The hard part of this site is that it is greasy and charged at once. The target is rhodocoxin, a small ferredoxin that carries an iron-sulfur cluster. A binder here has to cover exposed methionine and phenylalanine side chains on one helix, live with the acidic residues beside them, and also satisfy a neighboring loop full of polar groups and backbone.

Target, rhodocoxin: MPKITYIAVDATETVLDLPVGTSLMRGALTNDVDGIVGQCGGFAQCATCHVYVDPEDLDRLAPMEEEEDGMLDFTVCARADNSRLGCQVKVTDALDGLVVRLPESQA
Starting binder, a minibinder of 86 residues: GRKHILTRIRNKDGSVNAILIADGRTYPVPIEANEGSSAHKRSMRRQIKAMREIKKHASREIAILFMLGIADAMANKRSATKEVIQ

Folding the sequences together gives this model.
């Protein structure tokens, strides 16, 4: 299983083995990782699954859809060039070792 | 302060509309159950357009409250909810 690292604001690292096809949001929720919500259930309509992808890993992700791009303007914490909605990033074998940082708040 | 009313209407086919009324303007967003469908993408675009308009005519904070109200409507299976926000 690919390993995904979630880094909280307090620098706490959580490393999860996640099945291919699960989203970063779902992986975090299923494993009780604090700092990600997904209030809309992963439909990219709430921006409460905001993550900052490690800049060294950013090019490993598929390009974001126009609709995700638009929603990222409304995250509670500041949007950055490495912002993604965690429900829109699905785990693949190519993403083994991916690192994301959780924002201070989602809502 | 201005008053903003968020309501949710369940249609006969089981679909839901989230509607914000702000400054005499109505911002309907159809809520779709099928992630990734053409209808879902249209719902997202309508929401983004509505949020940009709300940001312009009210504030980014009210647009975020609208977004969170839509998310609550998606998570909460109630027929209709009326809320006053400012």
């Amino acid at each position: 299983m690919p390993k995904i690292t979630y880094i909280a604001v307090d620098a706490t690292e959580t490393v999860l083995d996640l099945p291919v096809g699960t989203s970063l949001m779902r992986g975090a929720l299923t494993n009780d990782v604090d700092g990600i919500v997904g209030q809309c259930g992963g439909f990219a309509q709430c921006a409460t699954c905001h993550v900052y992808v490690d800049p060294e890993d950013l090019d490993r992700l598929a390009p974001m859809e126009e609709e995700e791009d638009g929603m990222l303007d409304f995250t509670v914490c500041a949007r950055a060039d490495n912002s993604r909605l965690g429900c829109q990033v699905k785990v693949t074998d190519a993403l083994d070792g991916l690192v994301v940082r959780l924002p201070e708040s989602q809502a | 302060g201005r008053k903003h009313i968020l309501t949710r209407i369940r249609n006969k086919d089981g679909s839901v509309n989230a509607i914000l009324i702000a400054d005499g303007r109505t911002y309907p967003v159809p809520i779709e159950a099928n992630e990734g469908s053409s209808a879902h993408k249209r719902s997202m675009r309508r929401q983004i357009k509505a949020m940009r308009e709300i940001k312009k005519h009210a504030s980014r904070e009210i647009a975020i409250l609208f977004m969170l109200g839509i998310a609550d409507a998606m998570a909460n299976k109630r027929s209709a909810t009326k809320e006053v926000i400012q």

On the target, the helical part of the site offers E66, E67, G70, M71, D73 and F74. The loops add Q39 through T48, T75 to C77, and Q106 with A107. The starting binder answers with two helices. Helix 1 runs from H40 past K55 and faces F43, Q45, E67, M71 and F74, while helix 2 supplies R60, M67, L68, A71 and M74. Everything below, structures and effects on binding alike, comes from computation, and nothing was measured at the bench.

Trial 1 joined I21E/L68F. The binder's I21, on a strand, had no lasting contact with the target. L68, on helix 2, made a backbone H-bond to the target's Q39. The predicted effect was positive, so both changes were carried forward. E21 still touched nothing, while F68 kept the backbone bond and also lay against T48 and A107. The larger aromatic surface probably helped, though the pair was never split.

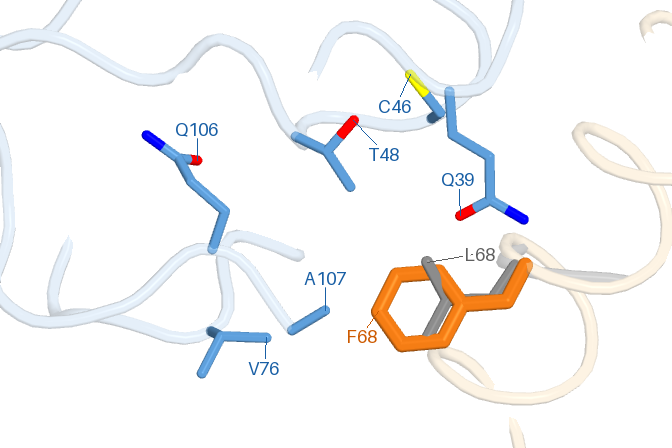
Close-up of L68F, with the old side chain in gray, the new one in orange and the target's Q39, C46, T48, V76, Q106 and A107 in blue. Only one of the repeated predictions is pictured each time, with dashes for its possible hydrogen bonds; a bond that most other predictions lack is treated as absent in the text.

Trial 2 was K55A/R60P. K55, late in helix 1, rested on the target's F74. R60, at helix 2, touched F74 too and H-bonded to the backbone of D73 and T75. Predicted affinity decreased, and the best design so far stayed in place. A55 only grazed F74, P60 touched nothing, and the binder's I64 also came off F74. Proline cannot replace arginine's H-bonds, a likely part of the loss.

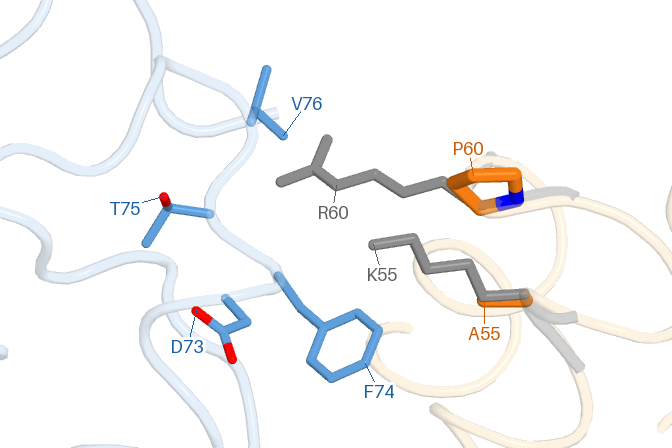
Close-up of K55A and R60P, with the target's D73, F74, T75 and V76.

Trial 3 changed two neighbors on helix 1, M44F/R45L. M44 sat against the target's Q45 and E67, and R45 formed a salt bridge with E67. The double change was far inferior by the score and was dropped. F44 actually touched more, adding the target's A44 and M71, and L45 lay against E66 and E67. But leucine has no charge to offer two glutamates, which may be what hurt.

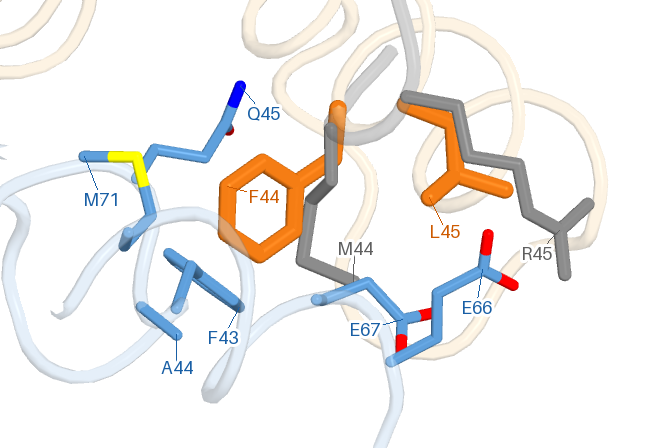
Close-up of M44F and R45L, with the target's F43, A44, Q45, E66, E67 and M71.

Trial 4 was a single change, Q47M. Q47, on helix 1, H-bonded to both the side chain and the backbone of the target's Q45. The predicted effect was negative, and glutamine stayed. M47 still lay against Q45 and reached M71, but its H-bonds were gone, as was the one from the binder's S43 to Q45. The greasy contact gained apparently did not pay for the polar ones lost.

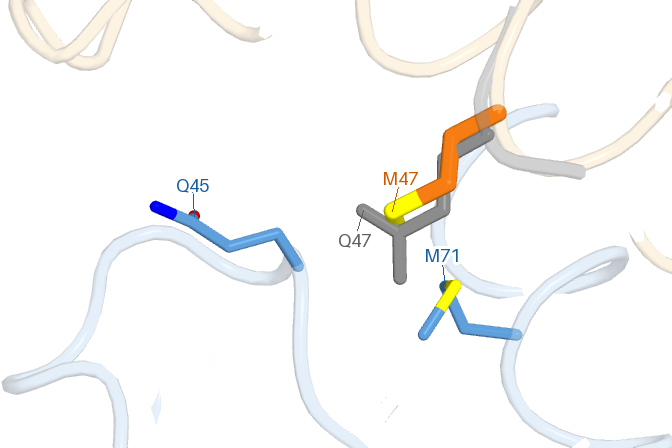
Close-up of Q47M, with the target's Q45 and M71.

Trial 5 paired E32Q/I48M. E32, in a loop, only brushed the target's F43, while I48, mid-helix 1, covered E67, G70 and M71. By the score the result was level with the best design so far, which was kept. M48 gave up E67 and picked up F74, and Q32 touched nothing. One large nonpolar side chain replaced another, which may be why so little moved.

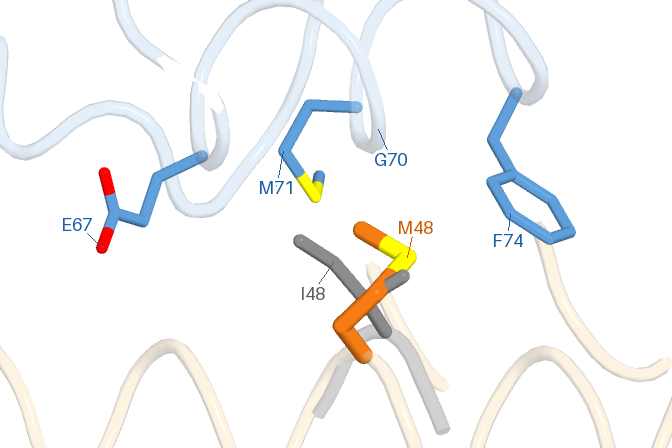
Close-up of I48M, with the target's E67, G70, M71 and F74.

Trial 6 combined H40I/I48N. H40, early in helix 1, lay on the target's F43 and H-bonded to its backbone and to Q45; I48 was as before. Predicted affinity decreased sharply, and neither change was kept. I40 held on to F43 but made no H-bonds. N48 gained one to the backbone of E67 while still touching G70 and M71. Polar asparagine is a poor partner for methionine, though the blame can't be divided between the two positions.

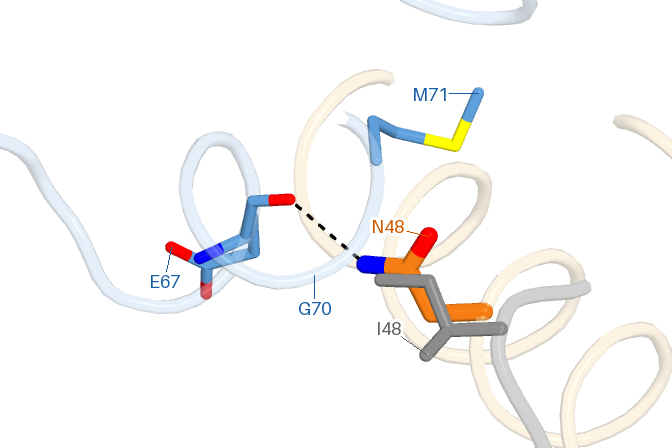
Close-up of I48N, with the target's E67, G70 and M71.

Trial 7 was E32D/M44L. E32 grazed F43, and M44 rested on the target's Q45 and E67. The pair was inferior by the score, so the best design so far did not change. D32 touched nothing, yet L44 touched more than methionine had, adding the target's A44 and M71. H40 lost its H-bond to Q45, and F68 its backbone bond to Q39. The contacts don't settle which change cost more.

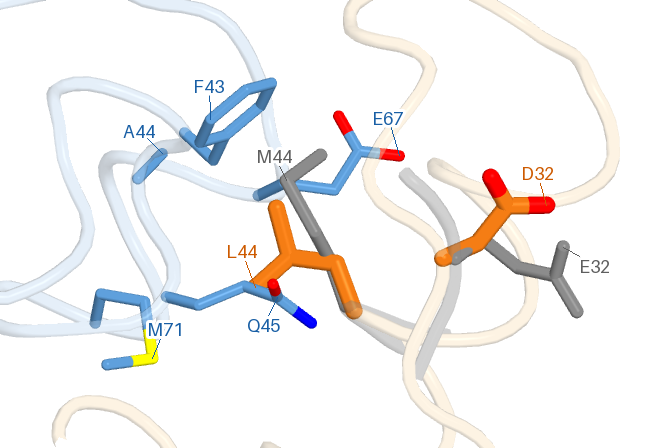
Close-up of E32D and M44L, with the target's F43, A44, Q45, E67 and M71.

Trial 8 was R8F alone, on a strand away from the target, where arginine touched nothing on it. Predicted affinity increased, and F8 was carried forward. The new ring touched nothing on the target either, and the binder's H40 and S43 even lost their H-bonds to Q45. The contacts offer no explanation; an effect within the binder itself is possible but unproven.

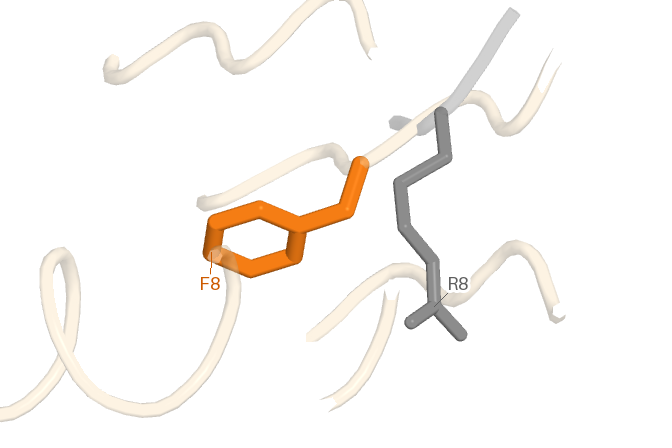
Close-up of R8F, where no target residue is close enough to be drawn.

Trial 9 joined R10F/M67V. R10, on the same strand as F8, had no target contact. M67, on helix 2, lay against the target's C46, A47 and M71. The predicted effect was negative, and both were dropped. F10 remained out of reach, and V67 kept C46 and M71 but lost A47. Valine is shorter than methionine and covers less, a plausible cause, though R10F was not tested apart.

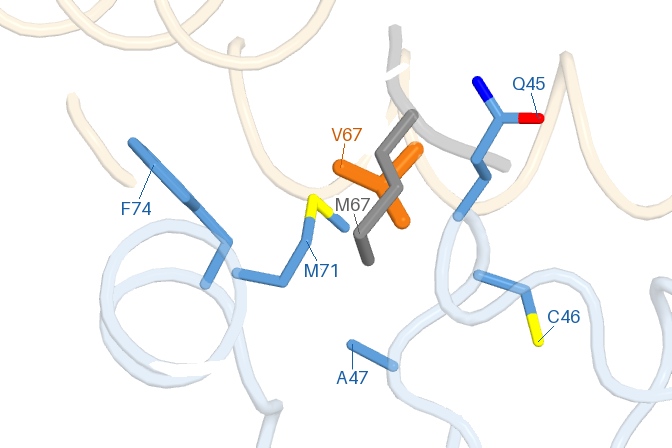
Close-up of M67V, with the target's Q45, C46, A47, M71 and F74.

Trial 10 was K55F/F68V. K55 rested on the target's F74; F68 lay on T48 and A107 and made its backbone H-bond to Q39. This pair was far inferior by the score and went no further. F55 still covered F74, but V68 lost every contact F68 had made. A side chain too small to reach the target is the likeliest culprit, with K55F not cleared.

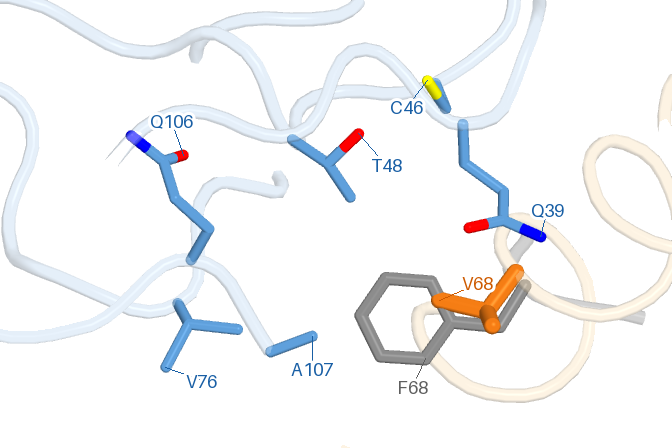
Close-up of F68V, with the target's Q39, C46, T48, V76, Q106 and A107.

Trial 11 was H40Y alone. H40 now lay on the target's F43 and Q45 and H-bonded to the F43 backbone. The predicted effect was neutral, and histidine stayed. Y40 kept only F43, while R45 gained a salt bridge with E66 and M44 swapped some of its neighbors. One aromatic ring had replaced another against F43, which may explain the even result.

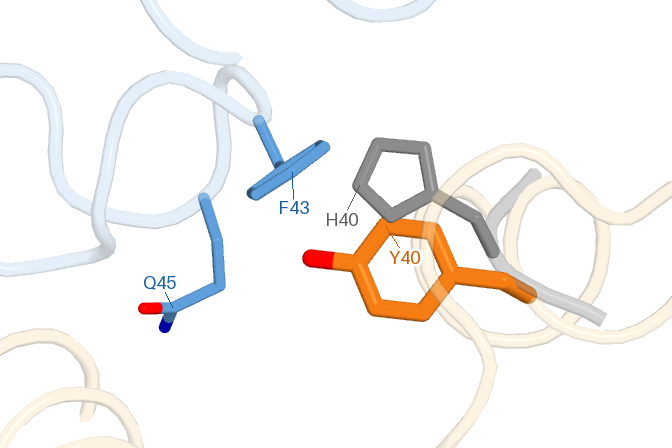
Close-up of H40Y, with the target's F43 and Q45.

Trial 12 brought P30H/M44L. P30, on a strand, touched nothing on the target, and M44 now rested on the target's A44 and E67. The pair was superior by the score and became the best design so far. H30 made no contact, and L44 lay on Q45 and E67. M67 gained F74, while H40 and the backbone of F68 lost their H-bonds. M44L had appeared in a losing pair earlier, so leucine can't be given the credit, and the contacts don't explain the gain.

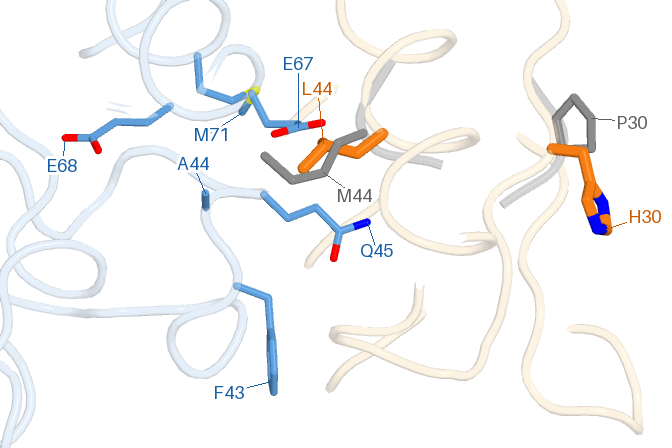
Close-up of P30H and M44L, with the target's F43, A44, Q45, E67, E68 and M71.

Trial 13 was M51V alone. M51, on helix 1, spanned the target's M71 and F74. Predicted affinity decreased by a large margin, and methionine was kept. V51 still touched F74 but no longer M71, and M67 lost A47. The shorter side chain probably can't cover both greasy residues.

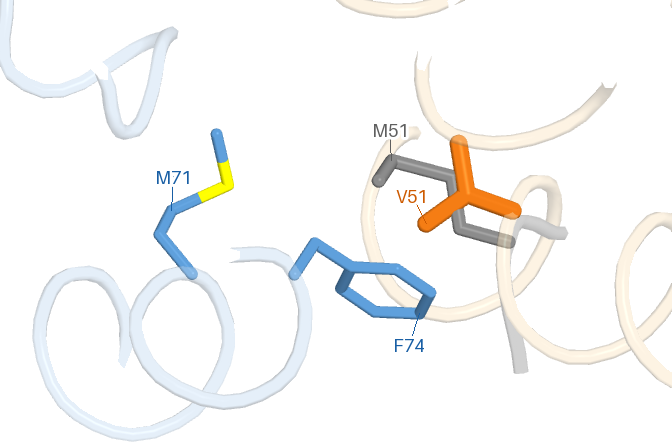
Close-up of M51V, with the target's M71 and F74.

Trial 14 paired I48S/A71M. I48 covered the target's E67, G70 and M71; the binder's A71, on helix 2, lay on Q39. The result was far inferior by the score, and the best design so far stood. S48 merely grazed the target's M71, while the new methionine at binder position 71 still met only Q39. Serine is small and polar, a likely reason for much of the loss.

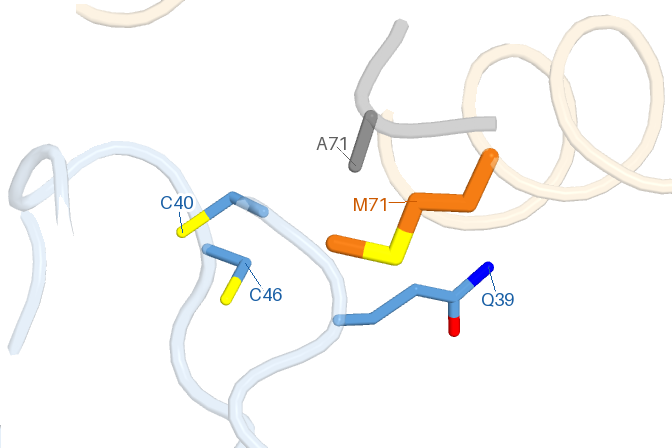
Close-up of A71M, with the target's Q39, C40 and C46.

Trial 15 was I31M/I48V. I31, on a strand, just brushed the target's Q45, and I48 was as before. The predicted effect was negative, and isoleucine stayed at both positions. M31 brushed Q45 just as lightly. V48 kept G70 and M71 but lost E67, and M67 came away from F74. Valine is nonpolar but smaller than isoleucine, which may account for some of the drop.

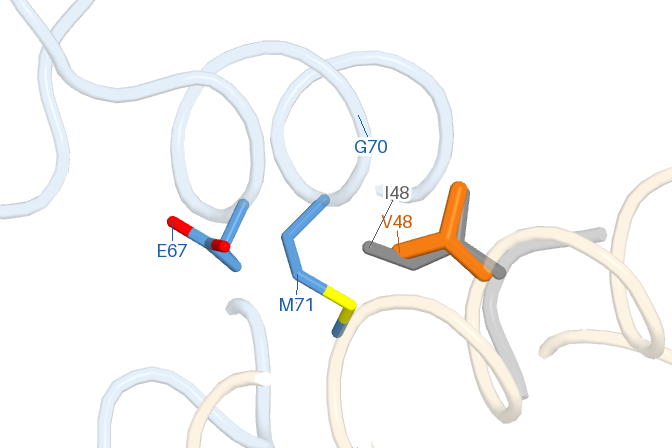
Close-up of I48V, with the target's E67, G70 and M71.

Trial 16 joined A71M/M74A on helix 2. A71 lay on the target's Q39, and M74 made light contact with Q45. Predicted affinity decreased, and both were dropped. The methionine at 71 now reached Q39, Q45 and C46, A74 touched nothing, and M67 again lost F74. The extra reach evidently did not make up for the rest, though the contacts don't say why.

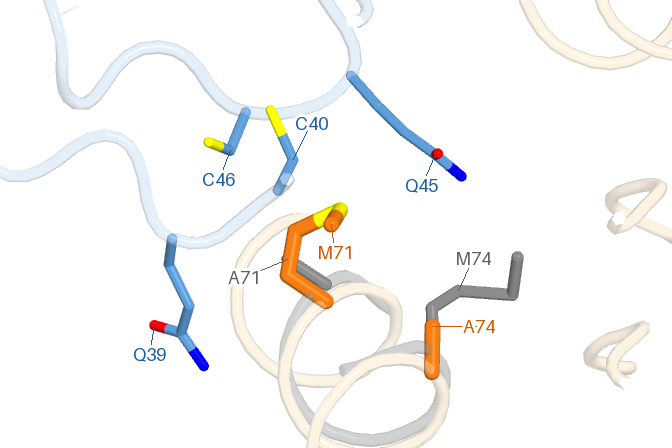
Close-up of A71M and M74A, with the target's Q39, C40, Q45 and C46.

Trial 17 was F68Y/D72R, again on helix 2. F68 lay on the target's T48 and A107, and D72 grazed Q39. The pair was inferior by the score, and phenylalanine stayed. Y68 kept T48 but lost A107, while R72 grazed Q39 as aspartate had. Tyrosine's added polar hydroxyl may suit this spot less well, but D72R could share the blame.

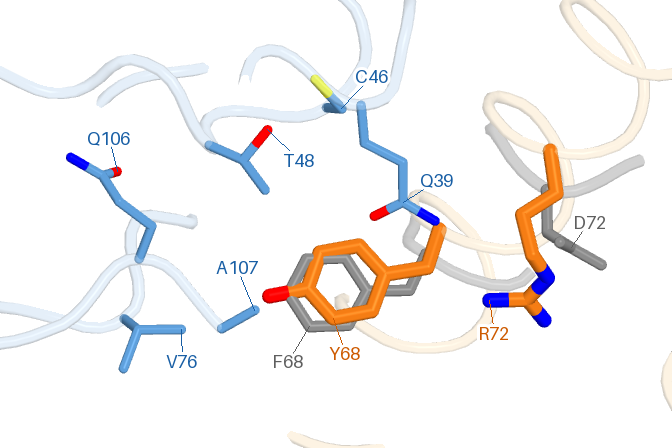
Close-up of F68Y and D72R, with the target's Q39, C46, T48, V76, Q106 and A107.

Trial 18 was K41R alone. K41, on helix 1, made slight contact with the target's E67. The predicted effect was neutral, so lysine stayed. R41 formed salt bridges with both E65 and E67, as its charge would suggest. Exposed salt bridges often add little, which would fit.

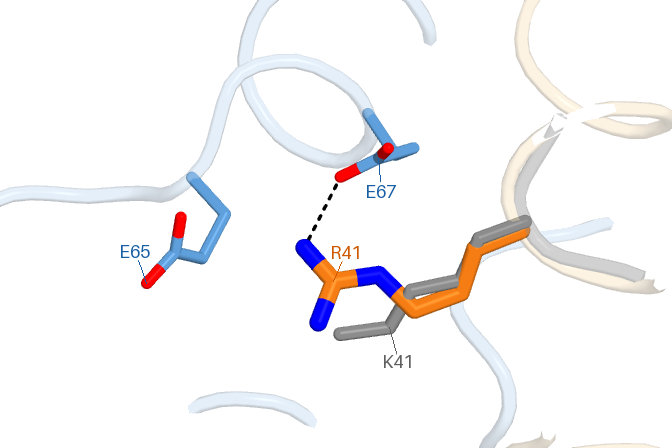
Close-up of K41R, with the target's E65 and E67.

The overall best is therefore the design from trial 12, which carries R8F, I21E, P30H, M44L and L68F and is far superior to the start by the score.

Final binder: GRKHILTFIRNKDGSVNAILEADGRTYPVHIEANEGSSAHKRSLRRQIKAMREIKKHASREIAILFMFGIADAMANKRSATKEVIQ

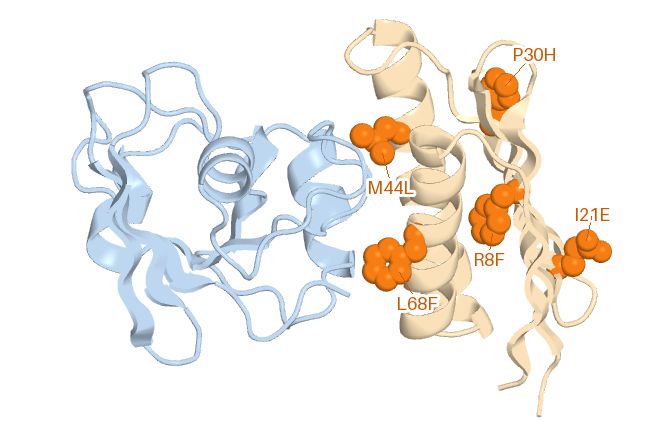
The whole final complex, with the target in pale blue, the binder in pale orange and the side chains that differ from the start as orange spheres.

What do the predictions favor here? First, long nonpolar side chains over the target's M71 and F74. M51 has the clearest case, since valine alone cost a lot. At 48, isoleucine or methionine looked fine, valine weaker, and asparagine and serine worst, though each came with a second change. M67 also seems better long.

Second, polar partners where the target is polar. Q47, facing Q45, is well supported by a single change. R60, bonding to the backbone of D73 and T75, and R45, facing E66 and E67, look worth keeping, but were only tested in pairs. More charge is not automatically better, as K41R showed.

Third, a phenylalanine at 68, against T48 and A107. Leucine, valine and tyrosine all sat on the losing side there, always with a partner change. Position 40 accepted histidine or tyrosine, position 44 remains ambiguous, and methionine at 71 never appeared in a winning pair.

Avoid, then, shortening the greasy residues of helix 1, putting small polar ones at 48, or trading away Q47's H-bonds for grease. And don't ignore positions far from the target: R8F raised predicted affinity without touching it, for reasons the contacts leave open.